A binder for the DUF2690 domain-containing protein from Streptomyces faces a chemical puzzle: the site is a set of strands and loops in which nonpolar side chains mingle with threonines and charged groups. Covering that surface means choosing where to offer hydrocarbon, where to offer a polar partner and how much bulk to use. The structures and outcomes here all come from computation, and none is measured in an experiment.

Target sequence: MRMISTAVATLALAASSLIPATHTTAPHTSAKAPLPTCKGLTCNGLTPEEGGCADNADTLDSRTLGSARVELRYKAACRAAWVRVHGPVGTVGTVANTANPQNTYETRIDRGSDAHSRMVNDMDLKAAACMTVPGAGTVCTDWK

Starting minibinder: MTKEEAKELAKKMTKKELEQALAYLAIMLAYMEYNNKKGASKKQIKEVKEVFEAFEKEYSKKPN

Backbone model:
């Protein structure tokens, strides 16, 4: 029901003071991305979000297969790369670097139309991404 | 692993497992070909391609 009569205004004020200080919307400030928390090697295995690398990332290379697309994503401030795929459910993307190519990360579109992976170190290295699309085959970017 | 061994293994794998395996093999092949520009073994690349092709063929046979 409408607790308006309950002096909800006072509760809102107290909650507001608590909330704005610690609220997730405080980043309203907000349109700005978090600062990077990792660089190069320390980004290995973090999501782009965990590393503060996700915002305004570059696409170093991409490939299409039908309507599906794979992107080799990169954040210069992090010196790290990851794969993003767009496509049907079941599409899988992988990313690797030239220093430890057996340490790959993968992502799969389980719902919706896109997904992205954890990052690999790309400081003074090259990286590449591959995509396998159900019923359509496999394509890879160059090493960038 | 031989091509025939790969085929038999792929028959035992789920569609999801094959999707993941194909994606992994693809990036490994991409690296091996990149490295081959520096003199890496063409025989090893051929062997991995045969595994990839065997997995891809069995994947296409899996029910949805």
């Amino acid at each position: 029901m409408r607790m308006i009569s309950t002096a909800v205004a006072t509760l809102a004020l107290a909650a507001s003071s608590l909330i704005p200080a610690t609220h997730t919307t405080a980043p309203h400030t907000s349109a700005k991305a978090p600062l990077p928390t990792c660089k190069g090697l320390t980004c290995n295995g973090l999501t782009p979000e965990e590393g503060g690398c996700a915002d305004n990332a570059d696409t170093l290379d991409s490939r299409t297969l039908g309507s599906a697309r794979v992107e080799l994503r990169y954040k210069a401030a992090c010196r790290a790369a990851w794969v993003r795929v767009h496509g049907p459910v079941g599409t899988v993307g992988t990313v690797a670097n030239t220093a430890n190519p057996q340490n790959t990360y993968e992502t799969r579109i389980d719902r919706g139309s896109d997904a992205h992976s954890r990052m690999v170190n790309d400081m003074d290295l090259k990286a590449a991404a591959c995509m396998t699309v159900p019923g359509a085959g496999t394509v890879c970017t160059d090493w960038k | 692993m031989t091509k025939e061994e790969a085929k038999e293994l792929a028959k035992k794998m789920t569609k999801k497992e094959l999707e993941q395996a194909l994606a992994y093999l693809a990036i490994m092949l991409a690296y091996m070909e990149y490295n081959n520009k520096k003199g890496a073994s063409k025989k090893q690349i051929k062997e991995v391609k045969e595994v990839f092709e065997a997995f891809e063929k069995e994947y296409s046979k899996k029910p949805n």

The binder initially lays its second helix across the site. Its E19 and Q20 meet target R108 and E106, its A23, A26 and I27 lie over the strands, and its Y31 and Y34 reach loops around target W143. Each design changes binder residues in the current lead, at first this starting sequence, and is compared with that lead.

What follows from Q to Y at position 20, A to T at position 23 and I to E at position 27?

Result: Predicted affinity is much lower, and no reliable complex emerges. In the lead, binder Q20 hydrogen-bonds to target E106, A23 rests on target V92, and I27 covers target T94, A96 and A128 through C130. A charge on that largely nonpolar patch is a plausible cause, though the three changes cannot be separated.

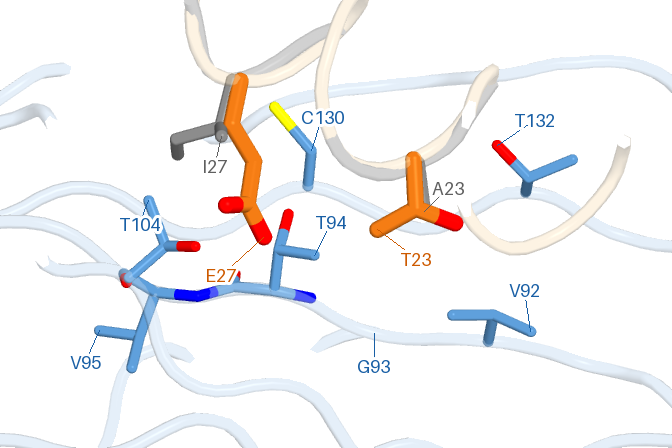
I to E at position 27 and A to T at position 23 are overlaid on the earlier pose near target V92, T94 and C130, with old side chains gray, new ones orange and target residues blue. Each close-up shows one of several predicted models, with close polar atoms joined by dashes; the text follows the consensus of the predictions, so the two can differ.

How does a design fare with E to Q at position 19, A to G at position 30 and Y to F at position 34?

Result: The calculation strongly disfavors it and cannot place it with confidence. Glutamine lacks the charge behind binder E19's salt bridge to target R108. Glycine may loosen the helix where A30's backbone hydrogen-bonds to target W143, and phenylalanine drops a hydroxyl near target T98 and K126. Any of these could contribute.

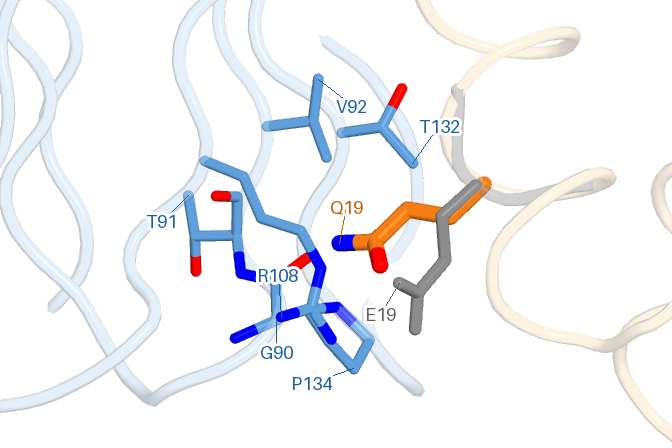
E to Q at position 19 is overlaid on the earlier pose near target V92, R108 and P134.

What about Y to G at position 24, with V to I at position 48 and E to A at position 58 in the third helix?

Result: This design is predicted to bind worse. Binder Y24 lies against target T104, whereas glycine only grazes target T94. Positions 48 and 58 make no lasting contact before or after, so the missing side chain at 24 is the likeliest, though unproven, cause.

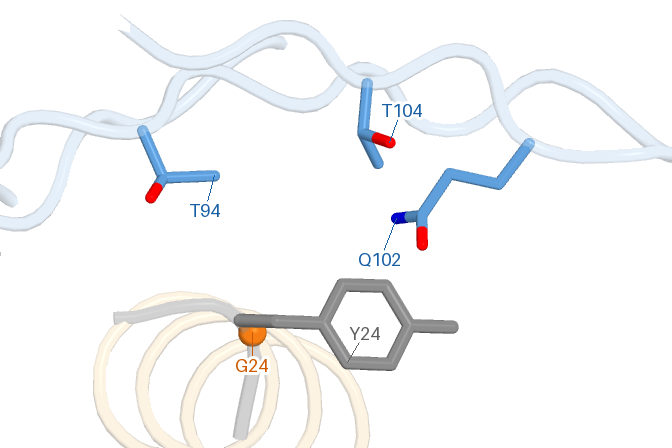
Y to G at position 24 is shown with target T94, Q102 and T104.

What does Y to L at position 24 do alone?

Result: Predicted affinity is essentially unchanged, and the lead stays. The binder repositions, with leucine just brushing target T94 and T104. The aromatic ring appears dispensable here.

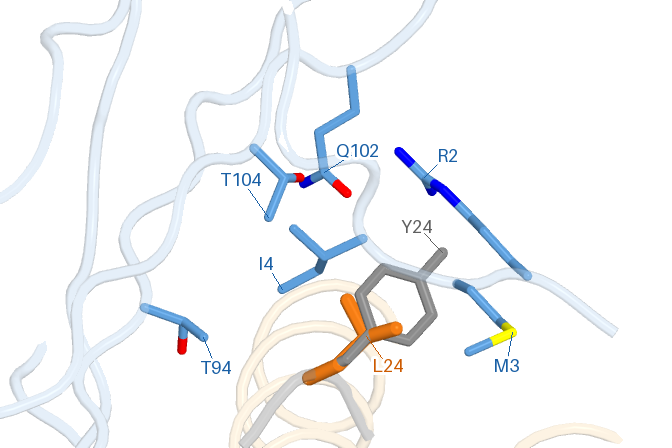
Y to L at position 24 is shown with target T94, Q102 and T104.

How does E to H at position 19 compare?

Result: It is predicted to bind much worse. The salt bridge to target R108 disappears as the binder moves. Histidine hydrogen-bonds to the backbone of target G90 and T132 and leans on T132 and P134, while binder Y24 and Y31 gain contacts with target A12 and T98. These additions apparently fail to make up for the original arrangement.

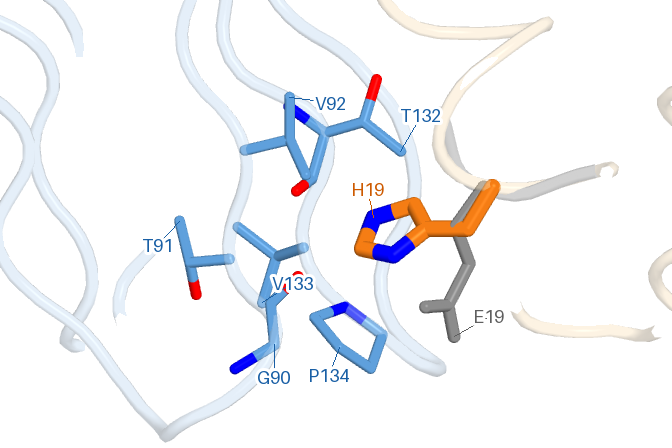
E to H at position 19 is shown near target G90, T132 and P134, with the old binder overlaid on the new pose.

What is the effect of E to I at position 56, in the third helix?

Result: Predicted affinity is lower. Binder E56 only skims target G137, and isoleucine has no persistent partner. The binder also settles differently, and its F52 leaves target T138, suggesting that a peripheral change can act through its neighbors.

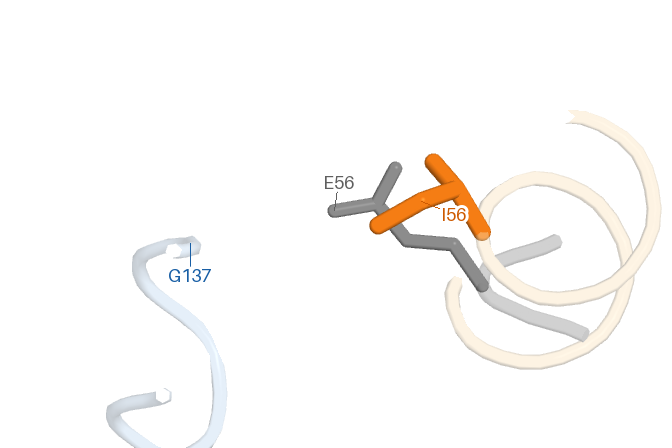
E to I at position 56 is shown with target G137.

What happens with A to F at position 30?

Result: The change is heavily disfavored by the calculation, which finds no dependable binding arrangement. Binder A30 comes close enough to target W143 to hydrogen-bond through its backbone. That approach probably leaves too little room for a ring.

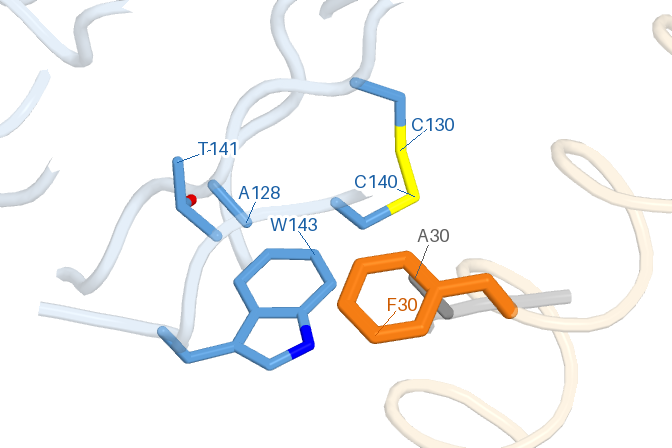
A to F at position 30 is shown with target A128, C130 and W143.

Where do K to F at position 16, E to P at position 19 and A to G at position 26 take the design?

Result: Predicted affinity falls sharply. Position 16 loses its faint contact with target R108, and proline trades the salt bridge with that residue for contact with target P134. Glycine scarcely reaches target C130, on which alanine rests in the lead. In the altered pose, target T94 gains side-chain contact with binder A23 but loses binder I27. No single change can be blamed.

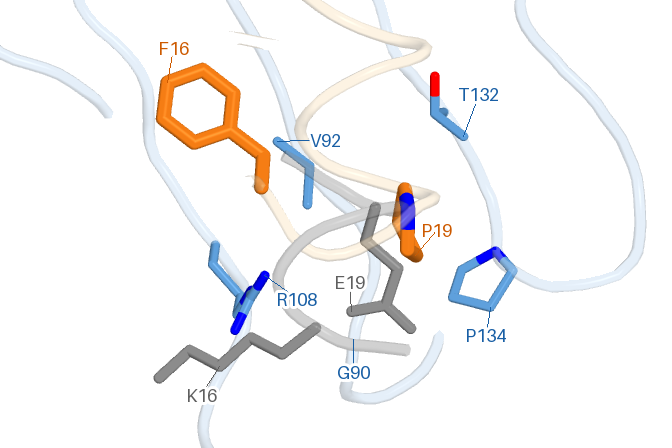
E to P at position 19 and K to F at position 16 are shown with target R108 and P134.

How does Y to T at position 31 fare?

Result: It is predicted to bind about as well as the lead, which is kept. Tyrosine spans target T98, P101 and W143. Threonine retains W143 and both touches and hydrogen-bonds to target Q102, so a polar contact may offset the lost ring.

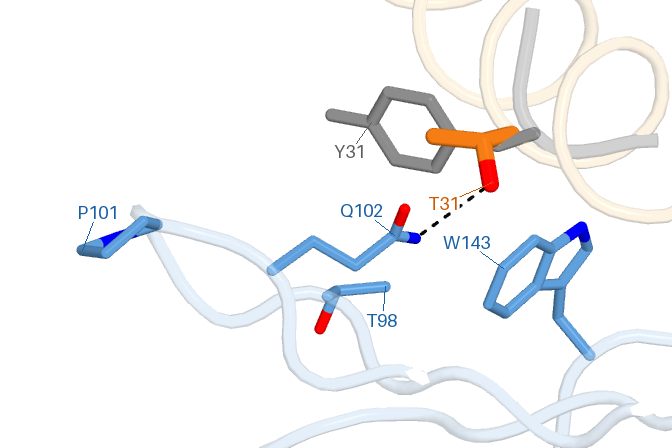
Y to T at position 31 is shown with target T98, P101, Q102 and W143.

What does the calculation make of I to D at position 27?

Result: It predicts far worse binding and yields no trustworthy complex. Aspartate would put a short, charged side chain where isoleucine covers target A96, A128 and C130. Shielding a carboxylate from water without a partner is costly, and this isolated change supports a need for nonpolar character here.

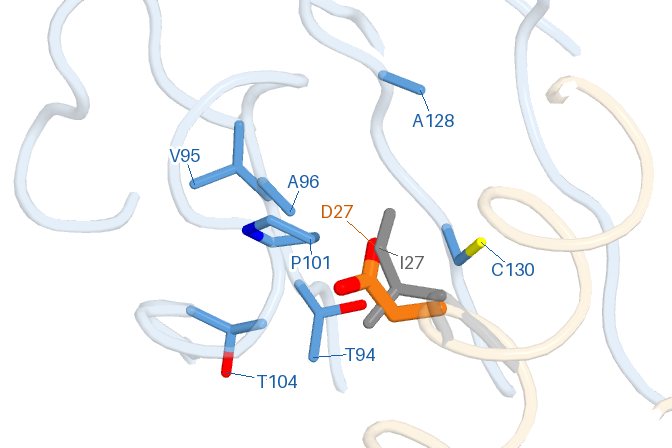
I to D at position 27 is overlaid on the earlier pose near target A96, A128 and C130.

What comes of Y to R at position 24?

Result: Predicted affinity is higher, and this design becomes the current lead. The binder adjusts its position, exchanging tyrosine's contact with target T104 for a salt bridge from arginine to target E106. Since leucine makes no real difference here, the long reach and positive charge probably supply the gain.

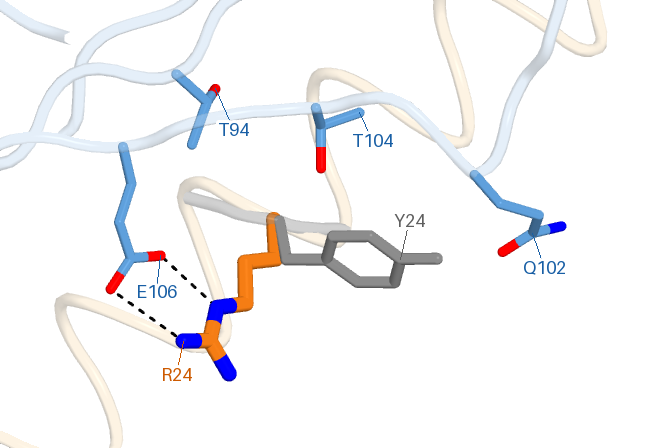
Y to R at position 24 is shown with target T104 and E106.

What results from E to M at position 19, A to P at position 23 and I to L at position 27?

Result: The design is predicted to bind better, and all three changes carry forward. In the lead containing R24, binder E19 already lies against target P134 instead of pairing with R108. Methionine extends that contact to target V92, T132 and V133. Proline gives up alanine's backbone hydrogen bonds with target T94 and T132 but nestles against both, along with V92 and C130. Leucine keeps target T94, A96 and C130, exchanging A128 and A129 for V95 and W143.

Binder K16 and Y34 lose contact with target R108 and K126, respectively. Broader nonpolar coverage may outweigh these losses, but the credit belongs to the combination.

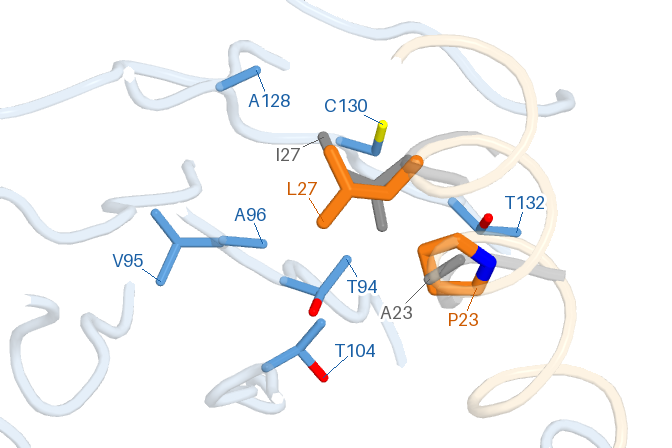
I to L at position 27 and A to P at position 23 are shown near target T94, A96, C130 and T132, with the old binder overlaid on the new pose.

How do K to R at position 16, E to M at position 17 and M to P at position 32 fare together?

Result: Predicted affinity is far lower. None of the original residues holds a lasting contact, nor does the new M17. Binder R16 now lies against target R108, bringing positive charges together. Binder P32 touches target W143, while Y34 loses it. Repulsion or a proline-distorted helix could be responsible.

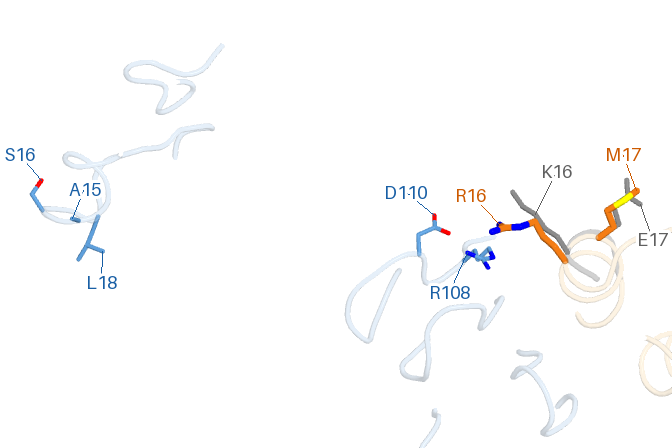
K to R at position 16 and E to M at position 17 are shown with target S16, L18 and R108.

What about P to G at position 23, Y to R at position 31 and M to F at position 32?

Result: This combination is strongly disfavored by the calculation, and its placement is uncertain. Glycine removes the ring lying over target V92 and C130, while arginine puts charge where tyrosine meets target P101 and W143. Binder M32 has no regular target partner to lose. With position 31 tolerating threonine earlier, glycine is a reasonable suspect, but it is not isolated.

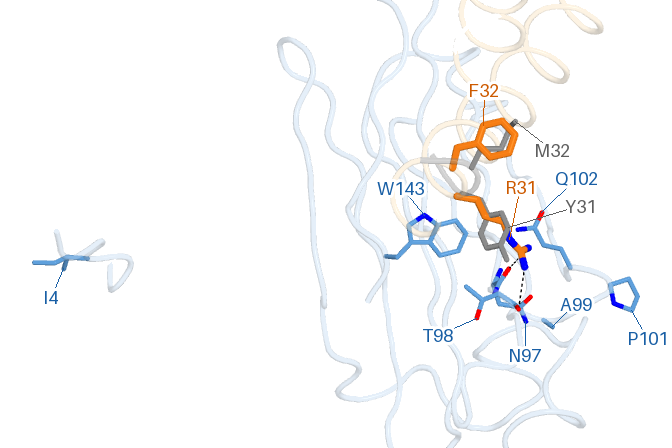
Y to R at position 31 and M to F at position 32 are shown with target T98, P101 and W143.

What follows from E to Y at position 17, A to L at position 26 and L to G at position 27?

Result: The design is predicted to bind much worse, with no credible docking. Binder E17 has no stable contact in the lead, but A26 and L27 both meet target C130. Leucine at 26 may crowd it, while glycine at 27 would leave the patch around target A96 uncovered.

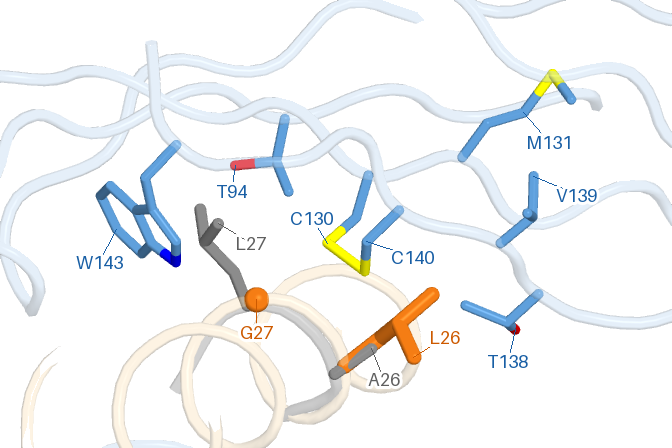
L to G at position 27 and A to L at position 26 are overlaid on the earlier pose near target T94, C130 and W143.

How does the design respond to M to N at position 1, Q to R at position 20 and E to M at position 47?

Result: The calculation favors it, making it the current lead with all three changes. Arginine turns glutamine's hydrogen bond with target E106 into a salt bridge. Methionine at 47 reaches target A7 and L11, where glutamate has no lasting contact, and position 1 stays unengaged. Binder E5 also gains target I4, S5 and V8, while P23 loses target T94. Both the charge pairing and the added contact with the target's N-terminal region may help.

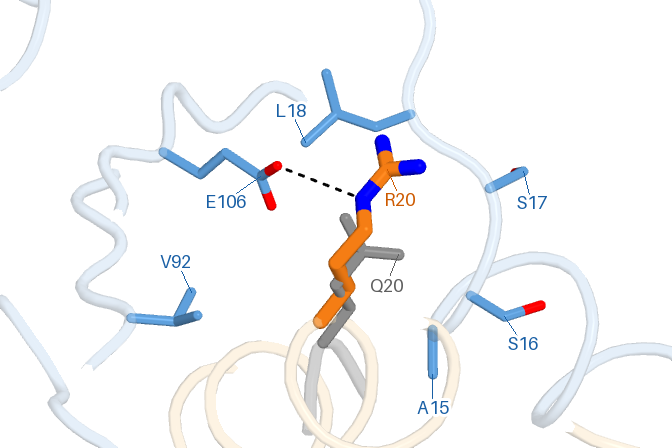
Q to R at position 20 is shown with target S17, V92 and E106.

What is the effect of T to E at position 2, P to T at position 23 and L to F at position 27?

Result: Predicted affinity drops steeply, and the complex cannot be modelled reliably. In the lead, binder T2 touches target V8, P23 sits on target V92, C130 and T132, and L27 fits among target T94, A96 and W143. Phenylalanine may be too bulky there, although added polarity at 2 or 23 could also matter.

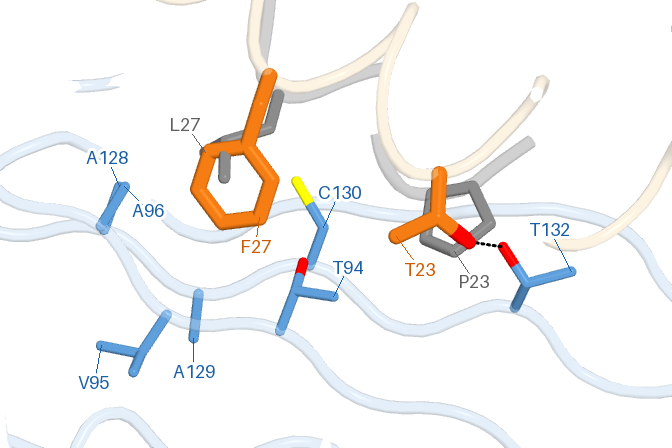
L to F at position 27 and P to T at position 23 are shown with target T94, A96, C130 and T132.

What happens with L to K at position 22, A to Q at position 30 and Y to H at position 59?

Result: This design is predicted to bind far worse. Lysine preserves leucine's contact with target T132. Glutamine replaces alanine's backbone hydrogen bond to target W143 with side-chain contact and a hydrogen bond to the backbone of target T141. Histidine loses tyrosine's light touch on target P134 and G135, and binder E5 leaves target V8. These modest differences do not readily explain so large a drop.

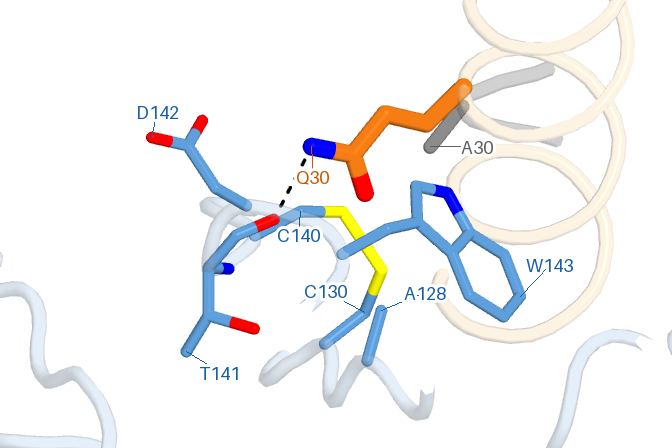
A to Q at position 30 is shown with target C130, T141 and W143.

How do R to N at position 20, L to Y at position 27 and Y to I at position 34 compare with the lead?

Result: They are strongly disfavored by the calculation, which gives no convincing complex. Asparagine cannot keep the salt bridge to target E106. Tyrosine brings a ring and hydroxyl into leucine's space over target A96 and C130, and isoleucine removes the ring beside target T98 and W143. Their individual costs are unknown.

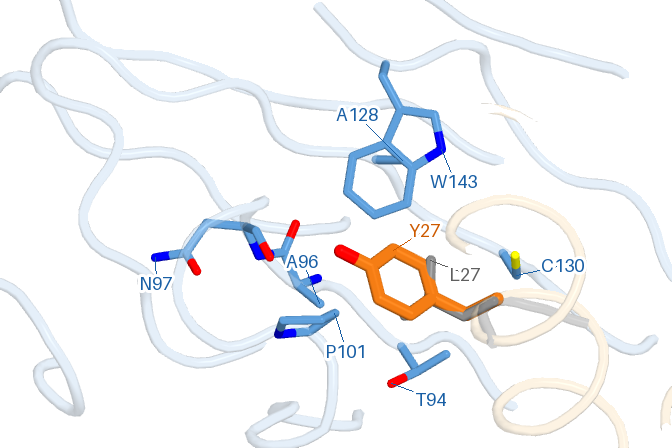
L to Y at position 27 is overlaid on the earlier pose near target A96, C130 and W143.

The best design overall carries N1, M19, R20, P23, R24, L27 and M47. It has a confidently modelled interface and is predicted to bind far better than the start.

Final sequence: NTKEEAKELAKKMTKKELMRALPRLALMLAYMEYNNKKGASKKQIKMVKEVFEAFEKEYSKKPN

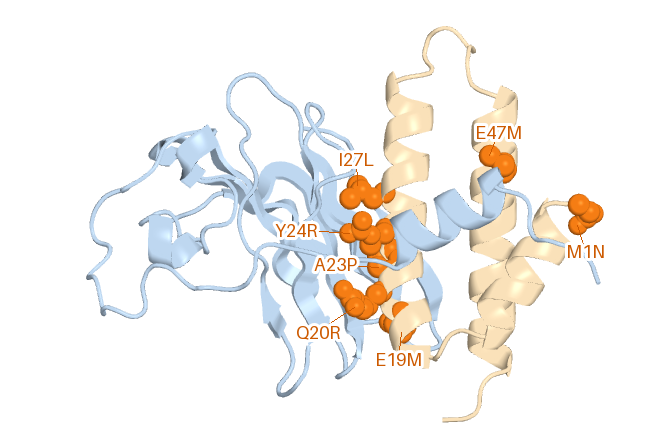
The whole final complex shows the target in pale blue, the binder in pale orange and the side chains that differ from the start as orange spheres.

For this target, the predictions favor a largely nonpolar face on the binder's second helix. Position 27 suits leucine or isoleucine over target A96 and C130. Aspartate alone is strongly disfavored there, as are the combinations containing glutamate, glycine or an aromatic ring. Alanine is retained at 26 and 30, and phenylalanine at 30 is particularly costly. Methionine at 19 and proline at 23 are favored in company with L27, covering the area around target V92 and T132, whereas histidine at 19 is disfavored in the starting design.

At the edge, the predictions favor a positive partner for target E106. Arginine at 24 provides it first, but in the final model R20 holds the salt bridge, and R24 meets target A14 and A15. Added positive bulk beside target R108 looks unpromising, though it is never tested alone. Binder Y31 and Y34 cover the loops near target W143, with threonine tolerated at 31. The flanking helices add contacts, including binder E5 with target S5, M47 with target L11 and F52 with target T138, so changes that disturb their placement also deserve caution.